# Mutating an antibody Fv against a bacterial LacI-family regulator

The starting design was an antibody Fv set against a bacterial regulatory protein of the LacI family, possibly a single domain of it. All structures and binding effects here were computed, not measured, and may be mistaken.

Target: MSDWLTLLSQAVSASSRTKVAKELGVSRPSISLLLAGKYPGNTGRMAARIVERYARVVCPHTGKSVAPEHCRRLCGPVPTSSPAALRQWRACQACPNNPNANGKENAPCSPAKSPAP

Starting design: VH: QVQLVQSGGEVKKPGASVKVSCKASGYTSTYLAFSWVRQAPGQGLEWMGWIIPYNGLTNYEQKFQGRVTMTTDTSTGTAYMELRSLTSDDTAVYYCARGMPYIVLIGPEGAMDVWGQGTTVTVSS VL: DIQLTQSPDSLAVSLGERATINCKSSQSLYLSIFNRNFLAWYQQKPGQPPKLLIYWASTRASGVPDRFSGSGSGTDFTLTISSLQAEDVAVYYCQQTFNPRLTFGGGTKVDIK

Co-folded model of the target and the binder:
Amino acid sequence: MSDWLTLLSQAVSASSRTKVAKELGVSRPSISLLLAGKYPGNTGRMAARIVERYARVVCPHTGKSVAPEHCRRLCGPVPTSSPAALRQWRACQACPNNPNANGKENAPCSPAKSPAP
Amino acid sequence: QVQLVQSGGEVKKPGASVKVSCKASGYTSTYLAFSWVRQAPGQGLEWMGWIIPYNGLTNYEQKFQGRVTMTTDTSTGTAYMELRSLTSDDTAVYYCARGMPYIVLIGPEGAMDVWGQGTTVTVSS
Amino acid sequence: DIQLTQSPDSLAVSLGERATINCKSSQSLYLSIFNRNFLAWYQQKPGQPPKLLIYWASTRASGVPDRFSGSGSGTDFTLTISSLQAEDVAVYYCQQTFNPRLTFGGGTKVDIK
Repeated sequence: MSDWLTLLSQAVSASSRTKVAKELGVSRPSISLLLAGKYPGNTGRMAARIVERYARVVCPHTGKSVAPEHCRRLCGPVPTSSPAALRQWRACQACPNNPNANGKENAPCSPAKSPAP
Repeated sequence: QVQLVQSGGEVKKPGASVKVSCKASGYTSTYLAFSWVRQAPGQGLEWMGWIIPYNGLTNYEQKFQGRVTMTTDTSTGTAYMELRSLTSDDTAVYYCARGMPYIVLIGPEGAMDVWGQGTTVTVSS
Repeated sequence: DIQLTQSPDSLAVSLGERATINCKSSQSLYLSIFNRNFLAWYQQKPGQPPKLLIYWASTRASGVPDRFSGSGSGTDFTLTISSLQAEDVAVYYCQQTFNPRLTFGGGTKVDIK
């Protein structure tokens, strides 16, 4: 099962198809078709909405709900633009919520190891 | 630091109900679920359900559906679990627990990093 | 629902030796968008509530000694105590947090040989 279908299944399991349909702005039959793999047409926009809604983390430094991709974008060279940018970058390198975090401040993140089959 | 303090132990007769409270002190977030986990004497951990204070959303283990009600009072930071129609099989220690503060997903996806002290419920005739 | 099977049910290990506990999930606990396996390990000493040791399969919780390590991915996970201490006598549980309907493994009792 793809990650967005897994997220959708988790959201439905946590509440209901009716509540999830309301949250996503679609009909309950559309949720049922998506979960059954019978949704007509391209699912790309729906997948993006599901990911945006349900795949969130709380940034411990800002207190804001962010997507994991936001944290991944902070894997890079040490910023020199401001003290605030440096503090954010440093925190993100060791942050348990960053999928690519390496646990070491002052070093760029490493790519996450994919699980082997 | 966060602490979870549960109500005291109870002795009940079969057919009765029990309501256990769990008060959070220290930092709390209404987005973090309270989970209830029980442990019968000499047995393992059994997840009963959770509640998210923010929206009152609950999820119950199938065997407790219809017998359990979980609620919260967000003004006091207190979670409650009520179990009805008790039998001797419900004799256990009942724990409340909270999820990790760093992840917000649908339901309690995070591990339970804070646990209450436990409440012993004994059901005997 | 996701079933977790722990092995062995009990384990006796000499002080200073390695203890190894396995947890097998009935389905994969990996989500690529988070790059995480949603498996946790708990320690429970007699008369105490469980204590979180490991989350996301391999991340030690705050204050947990370095001798505790978690490994594995997908369906197969391992908790290792590299050098068993007297205070490590406990029952250890795995837990999945992949599905909102949470489940625990059956537990593994660790004793000193």

Residues are numbered sequentially along each chain. Heavy-chain CDR-H2 and light-chain CDR-L3 lay along the target's N-terminal helix, while CDR-H3 reached both that helix and the strand carrying target Val58. CDR-L1 stretched from target Asp3 to the loop around target Pro96, which CDR-L2 also touched. Each candidate was made from, and compared with, the incumbent, the best design up to that point.

## 1. Heavy-chain Leu57 and Tyr102

With tyrosine in place of heavy-chain Leu57 and tryptophan in place of heavy-chain Tyr102, the candidate underperformed in silico. Leu57 had rested on target Ser15, while Tyr102 had packed against target Asn97 and shared a backbone hydrogen bond with target Val58. No reliable pose emerged; either larger side chain may have crowded its site.

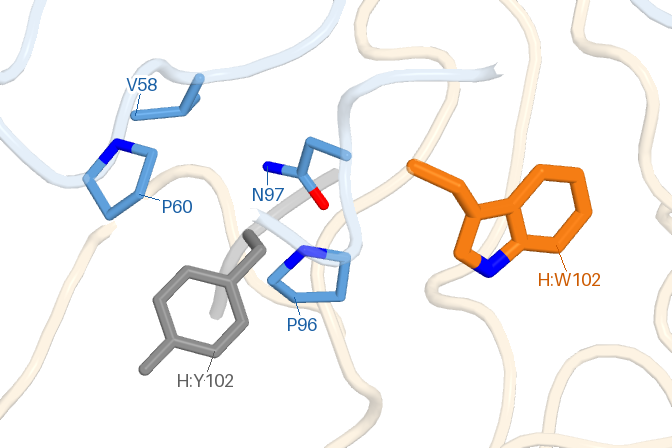
Tryptophan in place of heavy-chain Tyr102, laid onto the earlier pose near target Val58 and Asn97, with the old side chain gray, the new one orange and target residues blue. Only one of the repeated predictions is pictured each time, with dashes for its possible hydrogen bonds; only those that persist from model to model count as bonds in the text.

## 2. Heavy-chain Asn59 and light-chain Phe34

Proline in place of heavy-chain Asn59 and valine in place of light-chain Phe34 lowered predicted affinity. Asn59 had hydrogen-bonded to the backbone of target Ser13, which proline cannot do. Phe34 had covered target Ala55, Val57 and Pro68, a nonpolar patch probably too broad for valine. The new pose was uncertain.

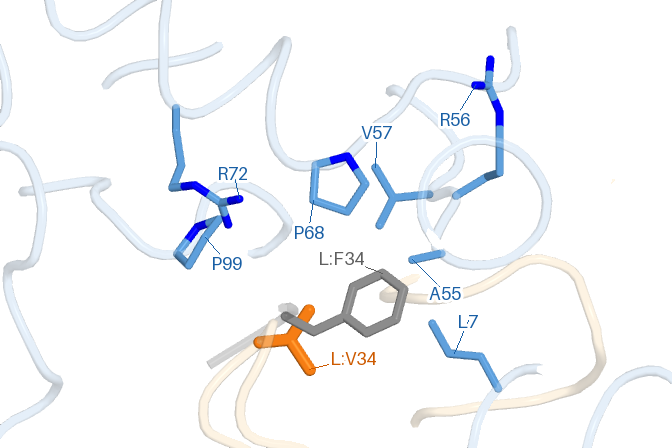
Valine in place of light-chain Phe34, near target Ala55, Val57 and Pro68.

## 3. Heavy-chain Ile103 and Val104

Threonine in place of heavy-chain Ile103 and glutamate in place of heavy-chain Val104 had a strongly negative predicted effect. Ile103 had only grazed target Arg56 and Val58, whereas Val104 had packed on Val58. The candidate could not be placed with confidence, but a charge beside that greasy side chain was plausibly costly.

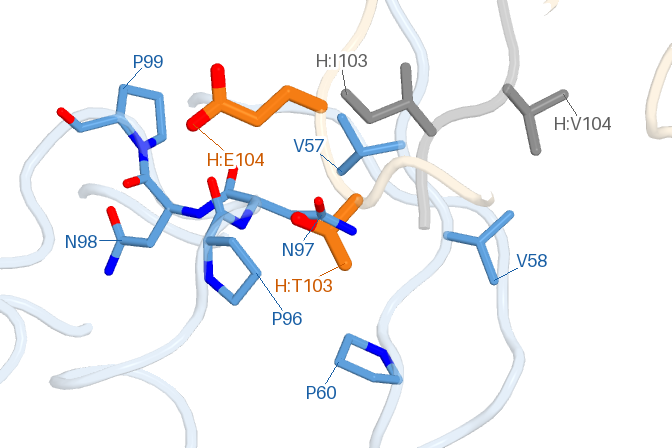
Threonine and glutamate in place of heavy-chain Ile103 and Val104, laid onto the earlier pose near target Val57 and Val58.

## 4. Heavy-chain Ile106 and light-chain Phe98

Predicted affinity was lower with leucine in place of heavy-chain Ile106 and tyrosine in place of light-chain Phe98. Ile106 had nestled against target Gln10, Ala11, Ala14 and Tyr54. Phe98 had packed on target Thr6 and bonded through its backbone to target Gln10. Both mutations were conservative, and without a dependable pose the loss went unexplained.

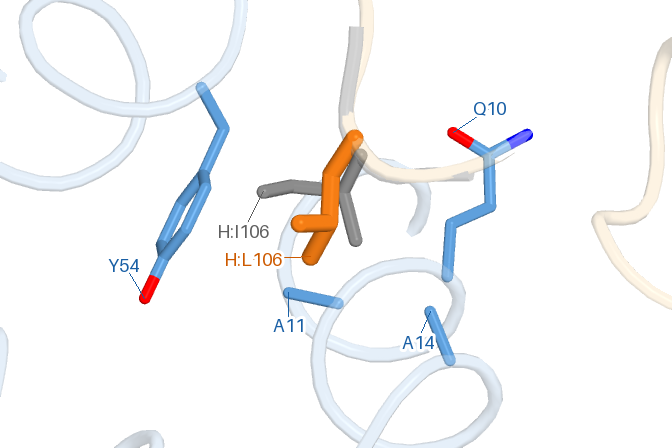
Leucine in place of heavy-chain Ile106, near target Gln10, Ala11, Ala14 and Tyr54.

## 5. Light-chain Tyr30 and Arg36

A candidate with lysine in place of light-chain Tyr30 and threonine in place of light-chain Arg36 underperformed badly in silico. Tyr30 had no lasting target contact, but Arg36 had hydrogen-bonded to the backbone of target Pro96 and Asn98. Threonine was probably too short to reach them, though no trustworthy pose confirmed this.

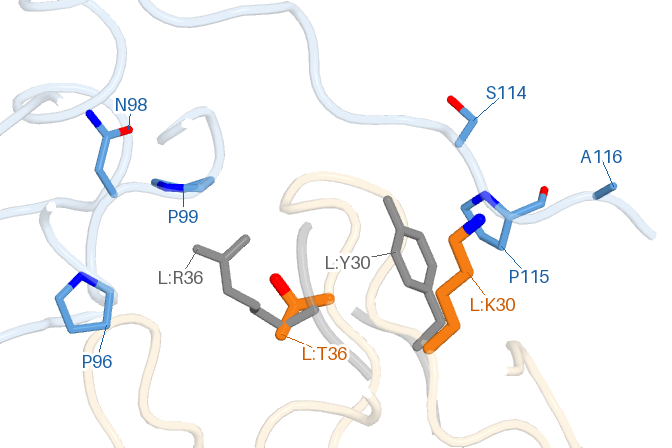
Lysine and threonine in place of light-chain Tyr30 and Arg36, laid onto the earlier pose near target Pro96, Asn98 and Pro99.

## 6. Light-chain Phe98 and Pro100

Tyrosine in place of both light-chain Phe98 and Pro100 gave much lower predicted affinity. Pro100 had fitted against target Gln10, Ser13 and Ala14, along the helix from Phe98. The pose became uncertain, perhaps because exchanging a compact, rigid proline for a bulky ring disturbed CDR-L3.

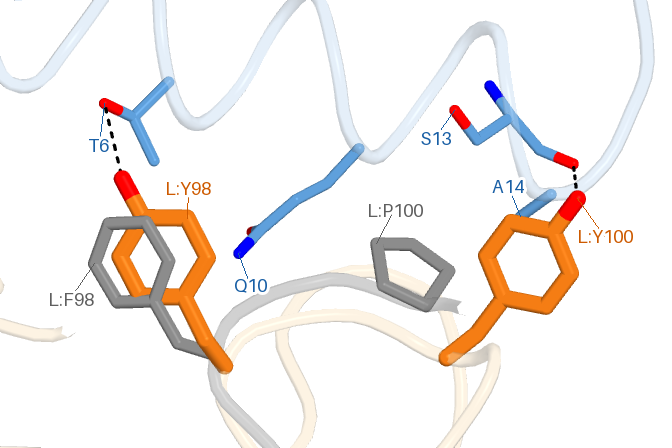
Tyrosines in place of light-chain Phe98 and Pro100, near target Thr6, Gln10, Ser13 and Ala14.

## 7. Heavy-chain Ile106 and light-chain Tyr30

For leucine in place of heavy-chain Ile106 with threonine in place of light-chain Tyr30, the predicted effect was strongly negative. No clear pose was found. Leucine may have fitted the target helix differently, or Tyr30 may have supported CDR-L1 without steadily touching the target; neither mutation was tested alone.

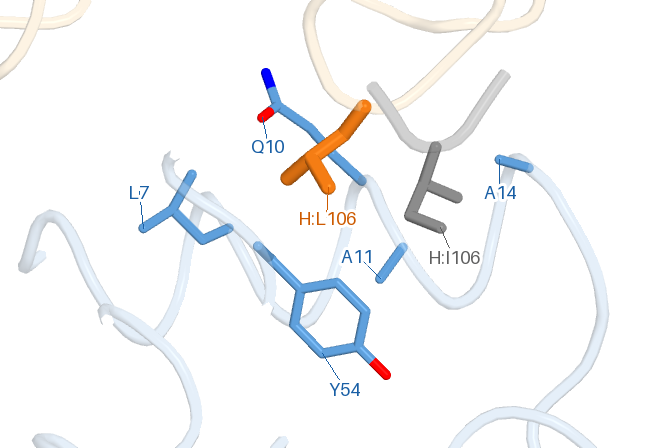
Leucine in place of heavy-chain Ile106, near target Leu7, Gln10, Ala11 and Ala14.

## 8. Light-chain Tyr55 and Asn99

With tryptophan in place of light-chain Tyr55 and threonine in place of light-chain Asn99, the candidate outperformed in silico and became the incumbent. Tyr55, a framework residue, had only brushed target Pro96, whereas the broader tryptophan packed on it. Thr99 lost the asparagine's faint contact with target Ser13, and light-chain Ile33 gained packing on target Ala55. Aromatic rings pack well on proline, a plausible source of the gain, although the two mutations were not separated.

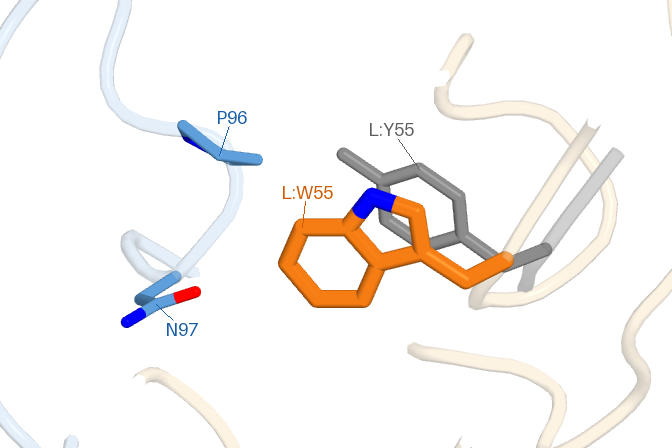
Tryptophan in place of light-chain Tyr55, near target Pro96 and Asn97.

## 9. Heavy-chain Tyr102 and Val104

Serine in place of heavy-chain Tyr102 and glutamate in place of heavy-chain Val104 sharply lowered predicted affinity. In the new incumbent, Tyr102 packed on target Pro60 and bonded through its backbone to target Asn97, while Val104 skimmed target Tyr54, Arg56 and Val57. The pose was unresolved, and either the lost ring or the added charge could have been responsible.

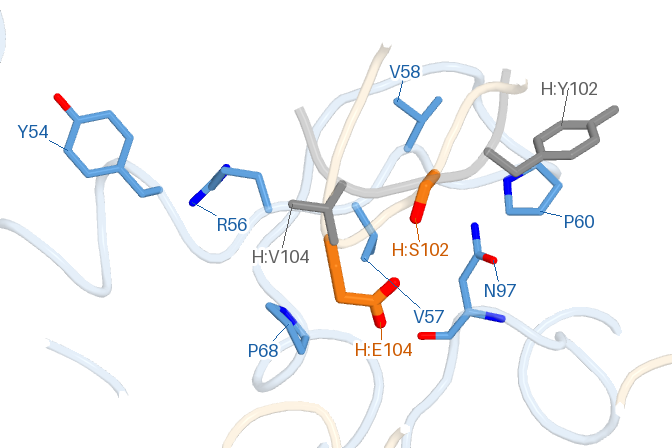
Serine and glutamate in place of heavy-chain Tyr102 and Val104, laid onto the earlier pose near target Val57, Pro60 and Asn97.

## 10. Heavy-chain Gly107 and light-chain Asn35

Alanine in place of heavy-chain Gly107, together with glycine in place of light-chain Asn35, underperformed by a wide margin in silico. Gly107 had no persistent target contact. Asn35 had packed on target Pro99 and hydrogen-bonded to its backbone, a role requiring a side chain. The pose was unreliable, and altered flexibility in either loop may also have mattered.

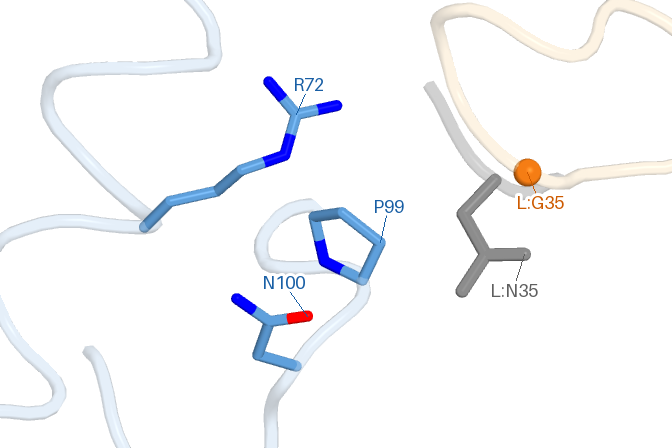
Glycine in place of light-chain Asn35, near target Arg72, Pro99 and Asn100.

## 11. Heavy-chain Leu57 and Pro101

Predicted affinity was far lower with phenylalanine in place of heavy-chain Leu57 and arginine in place of heavy-chain Pro101. Phe57 lost the leucine's contact with target Ser15. Pro101 had grazed target Val58, and Arg101 instead grazed target Pro96 and Asn97. Heavy-chain Tyr102 gained packing on target Val58, but heavy-chain Trp50 left target Ala14, suggesting that CDR-H2 had loosened from the helix.

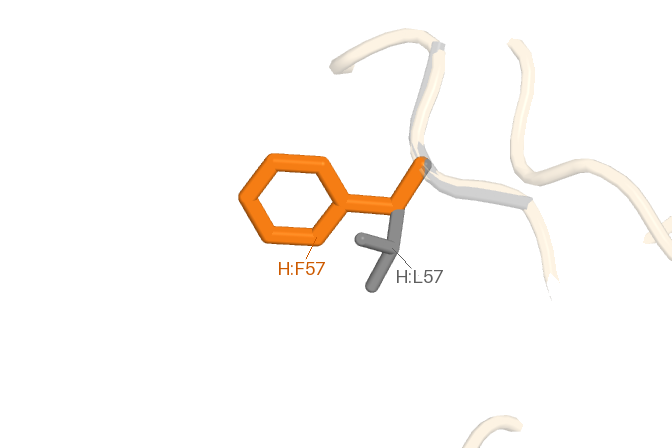
Phenylalanine in place of heavy-chain Leu57, with the old binder laid onto the new pose and no target residue close enough to draw.

## 12. Heavy-chain Tyr31 and Glu109

Lysine in place of heavy-chain Tyr31 and proline in place of heavy-chain Glu109 had a positive predicted effect, and both were carried forward in the new incumbent. Neither position steadily touched the target before or after, so contacts did not explain the gain. Proline may have stiffened CDR-H3.

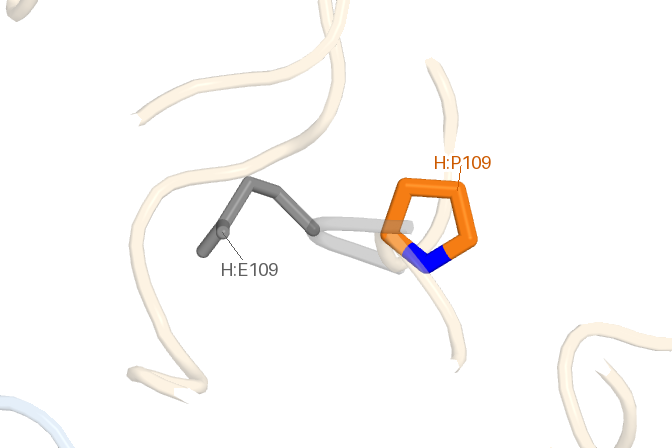
Proline in place of heavy-chain Glu109, with no target residue close enough to draw.

## 13. Heavy-chain Trp50 and light-chain Phe98

With valine in place of heavy-chain Trp50 and tyrosine in place of light-chain Phe98, predicted affinity was much lower. Val50 no longer reached target Ala14. Tyr98 kept the contacts with target Thr6 and Gln10 and added a hydrogen bond to the backbone of target Met1. This pointed toward the lost tryptophan, although all three candidates carrying Tyr98 underperformed.

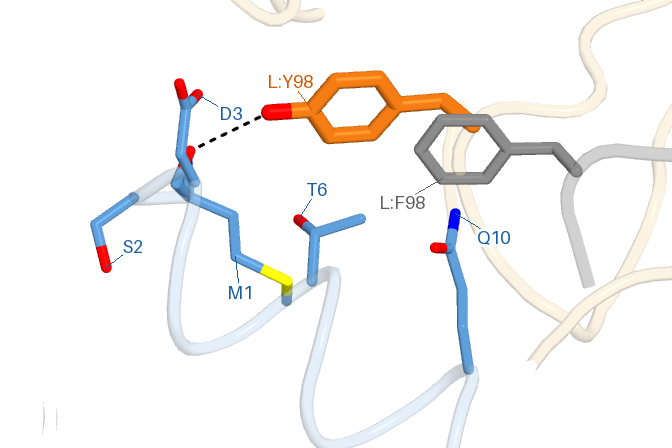
Tyrosine in place of light-chain Phe98, near target Met1, Thr6 and Gln10.

## 14. Light-chain Ile33 and Phe98

The predicted effect of methionine in place of light-chain Ile33 and serine in place of light-chain Phe98 was strongly negative. Ile33 had packed on target Val51 and bonded through its backbone to target Asp3 and Arg72. No firm pose remained. Flexible methionine may have fitted less snugly, and serine offered little to cover target Thr6.

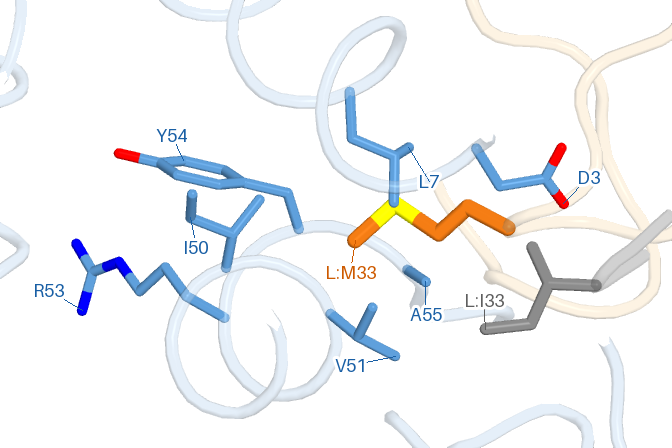
Methionine in place of light-chain Ile33, laid onto the earlier pose near target Asp3, Leu7 and Val51.

## 15. Light-chain Ile33 and Asn35

Threonine in place of light-chain Ile33 and isoleucine in place of light-chain Asn35 greatly reduced predicted affinity. Thr33 kept the backbone bonds but lost target Val51. Ile35 left target Pro99 to pack on target Arg72, Ser114 and Pro115. Light-chain Ser32 lost its bond to target Arg72, and light-chain Arg36 its bonds to target Asn98 and Pro99. New packing by heavy-chain Tyr102 on target Pro96 and Asn97 apparently could not offset the weakened CDR-L1 network.

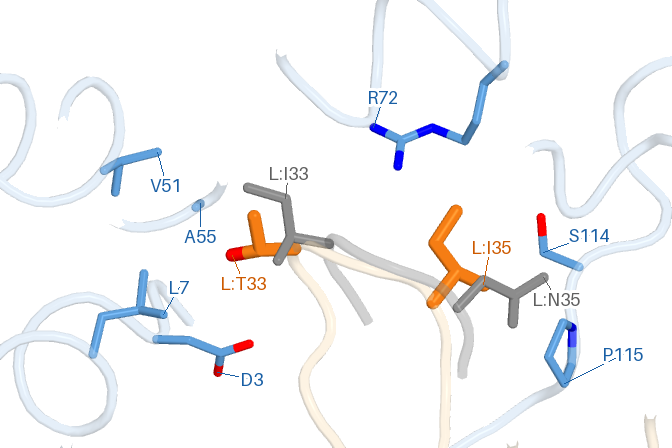
Threonine and isoleucine in place of light-chain Ile33 and Asn35, near target Val51, Arg72 and Pro115.

## 16. Heavy-chain Tyr102 and light-chain Leu31

A candidate with glutamate in place of heavy-chain Tyr102 and isoleucine in place of light-chain Leu31 underperformed heavily in silico. Tyr102 had paired backbones with target Val58, and Leu31 had packed on target Asp3 and Thr6. The pose was indeterminate. Glutamate could in principle keep a backbone bond, so the cost may have come from its charge, the missing ring or isoleucine's different branching.

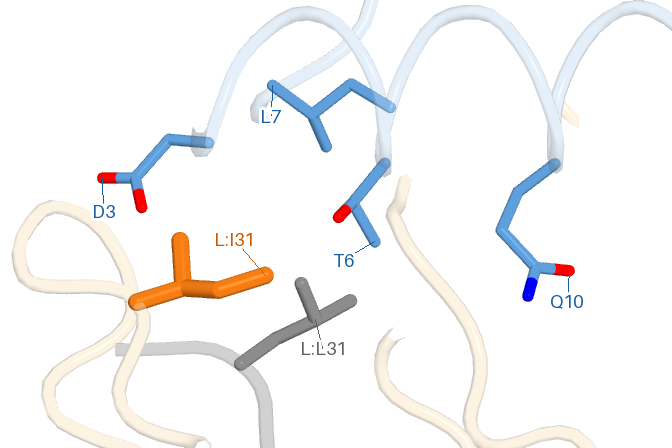
Isoleucine in place of light-chain Leu31, near target Asp3, Thr6, Leu7 and Gln10.

## 17. Heavy-chain Ile106 and light-chain Thr59

Proline in place of heavy-chain Ile106 and tyrosine in place of light-chain Thr59 left predicted affinity essentially unchanged, and the incumbent stayed. By then Ile106 only brushed target Gln10 and Ala11, and Pro106 touched target Gln10 and Ala14 as lightly. Tyr59 packed on target Pro96 as threonine had, while light-chain Arg36 lost its bond to target Pro99. Position 106 seemed to have become peripheral.

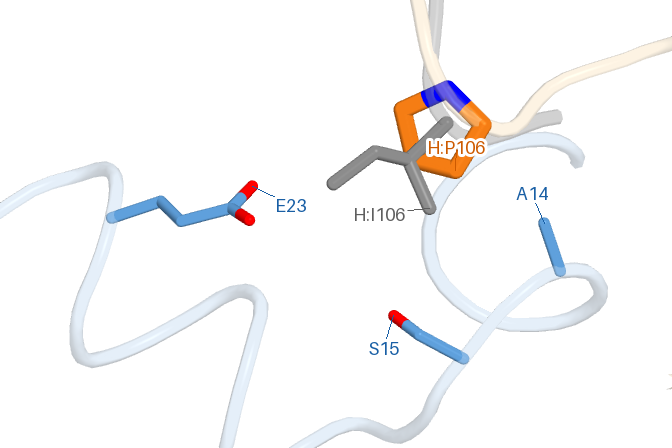
Proline in place of heavy-chain Ile106, near target Ala14, Ser15 and Glu23.

## The final design and what the predictions favored

The best design overall was candidate 12, carrying light-chain Trp55 and Thr99 and heavy-chain Lys31 and Pro109. It far outperformed the start in silico, and its interface was predicted with moderate confidence.

Final design: VH: QVQLVQSGGEVKKPGASVKVSCKASGYTSTKLAFSWVRQAPGQGLEWMGWIIPYNGLTNYEQKFQGRVTMTTDTSTGTAYMELRSLTSDDTAVYYCARGMPYIVLIGPPGAMDVWGQGTTVTVSS VL: DIQLTQSPDSLAVSLGERATINCKSSQSLYLSIFNRNFLAWYQQKPGQPPKLLIWWASTRASGVPDRFSGSGSGTDFTLTISSLQAEDVAVYYCQQTFTPRLTFGGGTKVDIK

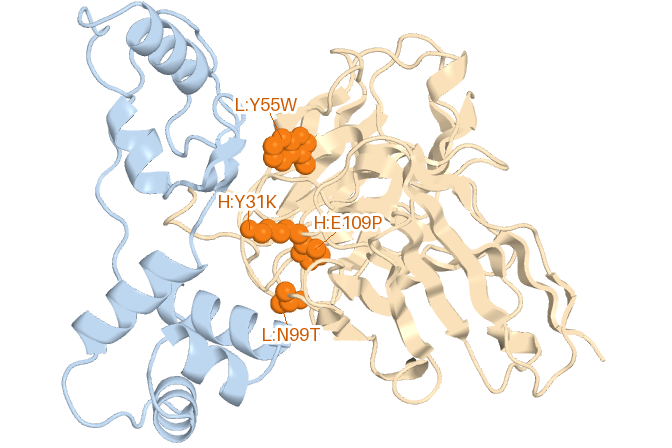
The final complex, with the target pale blue, the binder pale orange and side chains that differ from the start as orange spheres.

Because mutations came in pairs, preferences at single positions remain inferences. Along the target's N-terminal helix, the predictions favored nonpolar packing from heavy-chain Trp50 and Leu57 and light-chain Leu31, Phe98 and Pro100, with a hydrogen bond from heavy-chain Asn59. At target Val58, they favored keeping aromatic Tyr102 and small, nonpolar Val104 in the heavy chain.

In the light chain, they favored hydrophobic Ile33 and Phe34 against target Val51, Ala55, Val57 and Pro68, with Ser32 and the Ile33 backbone bonding to target Asp3 and Arg72. The target's Pro96 to Pro99 loop was best met by backbone-seeking hydrogen bonds from light-chain Asn35 and Arg36 and broad rings from light-chain Trp55 and Trp56.

The predictions disfavored candidates with glutamate at heavy-chain 102 or 104, aromatics at heavy-chain 57, smaller replacements for the contacting aromatics, or loss of the polar CDR-L1 side chains. Both gains came from pairs of positions that had previously had little or no contact with the target.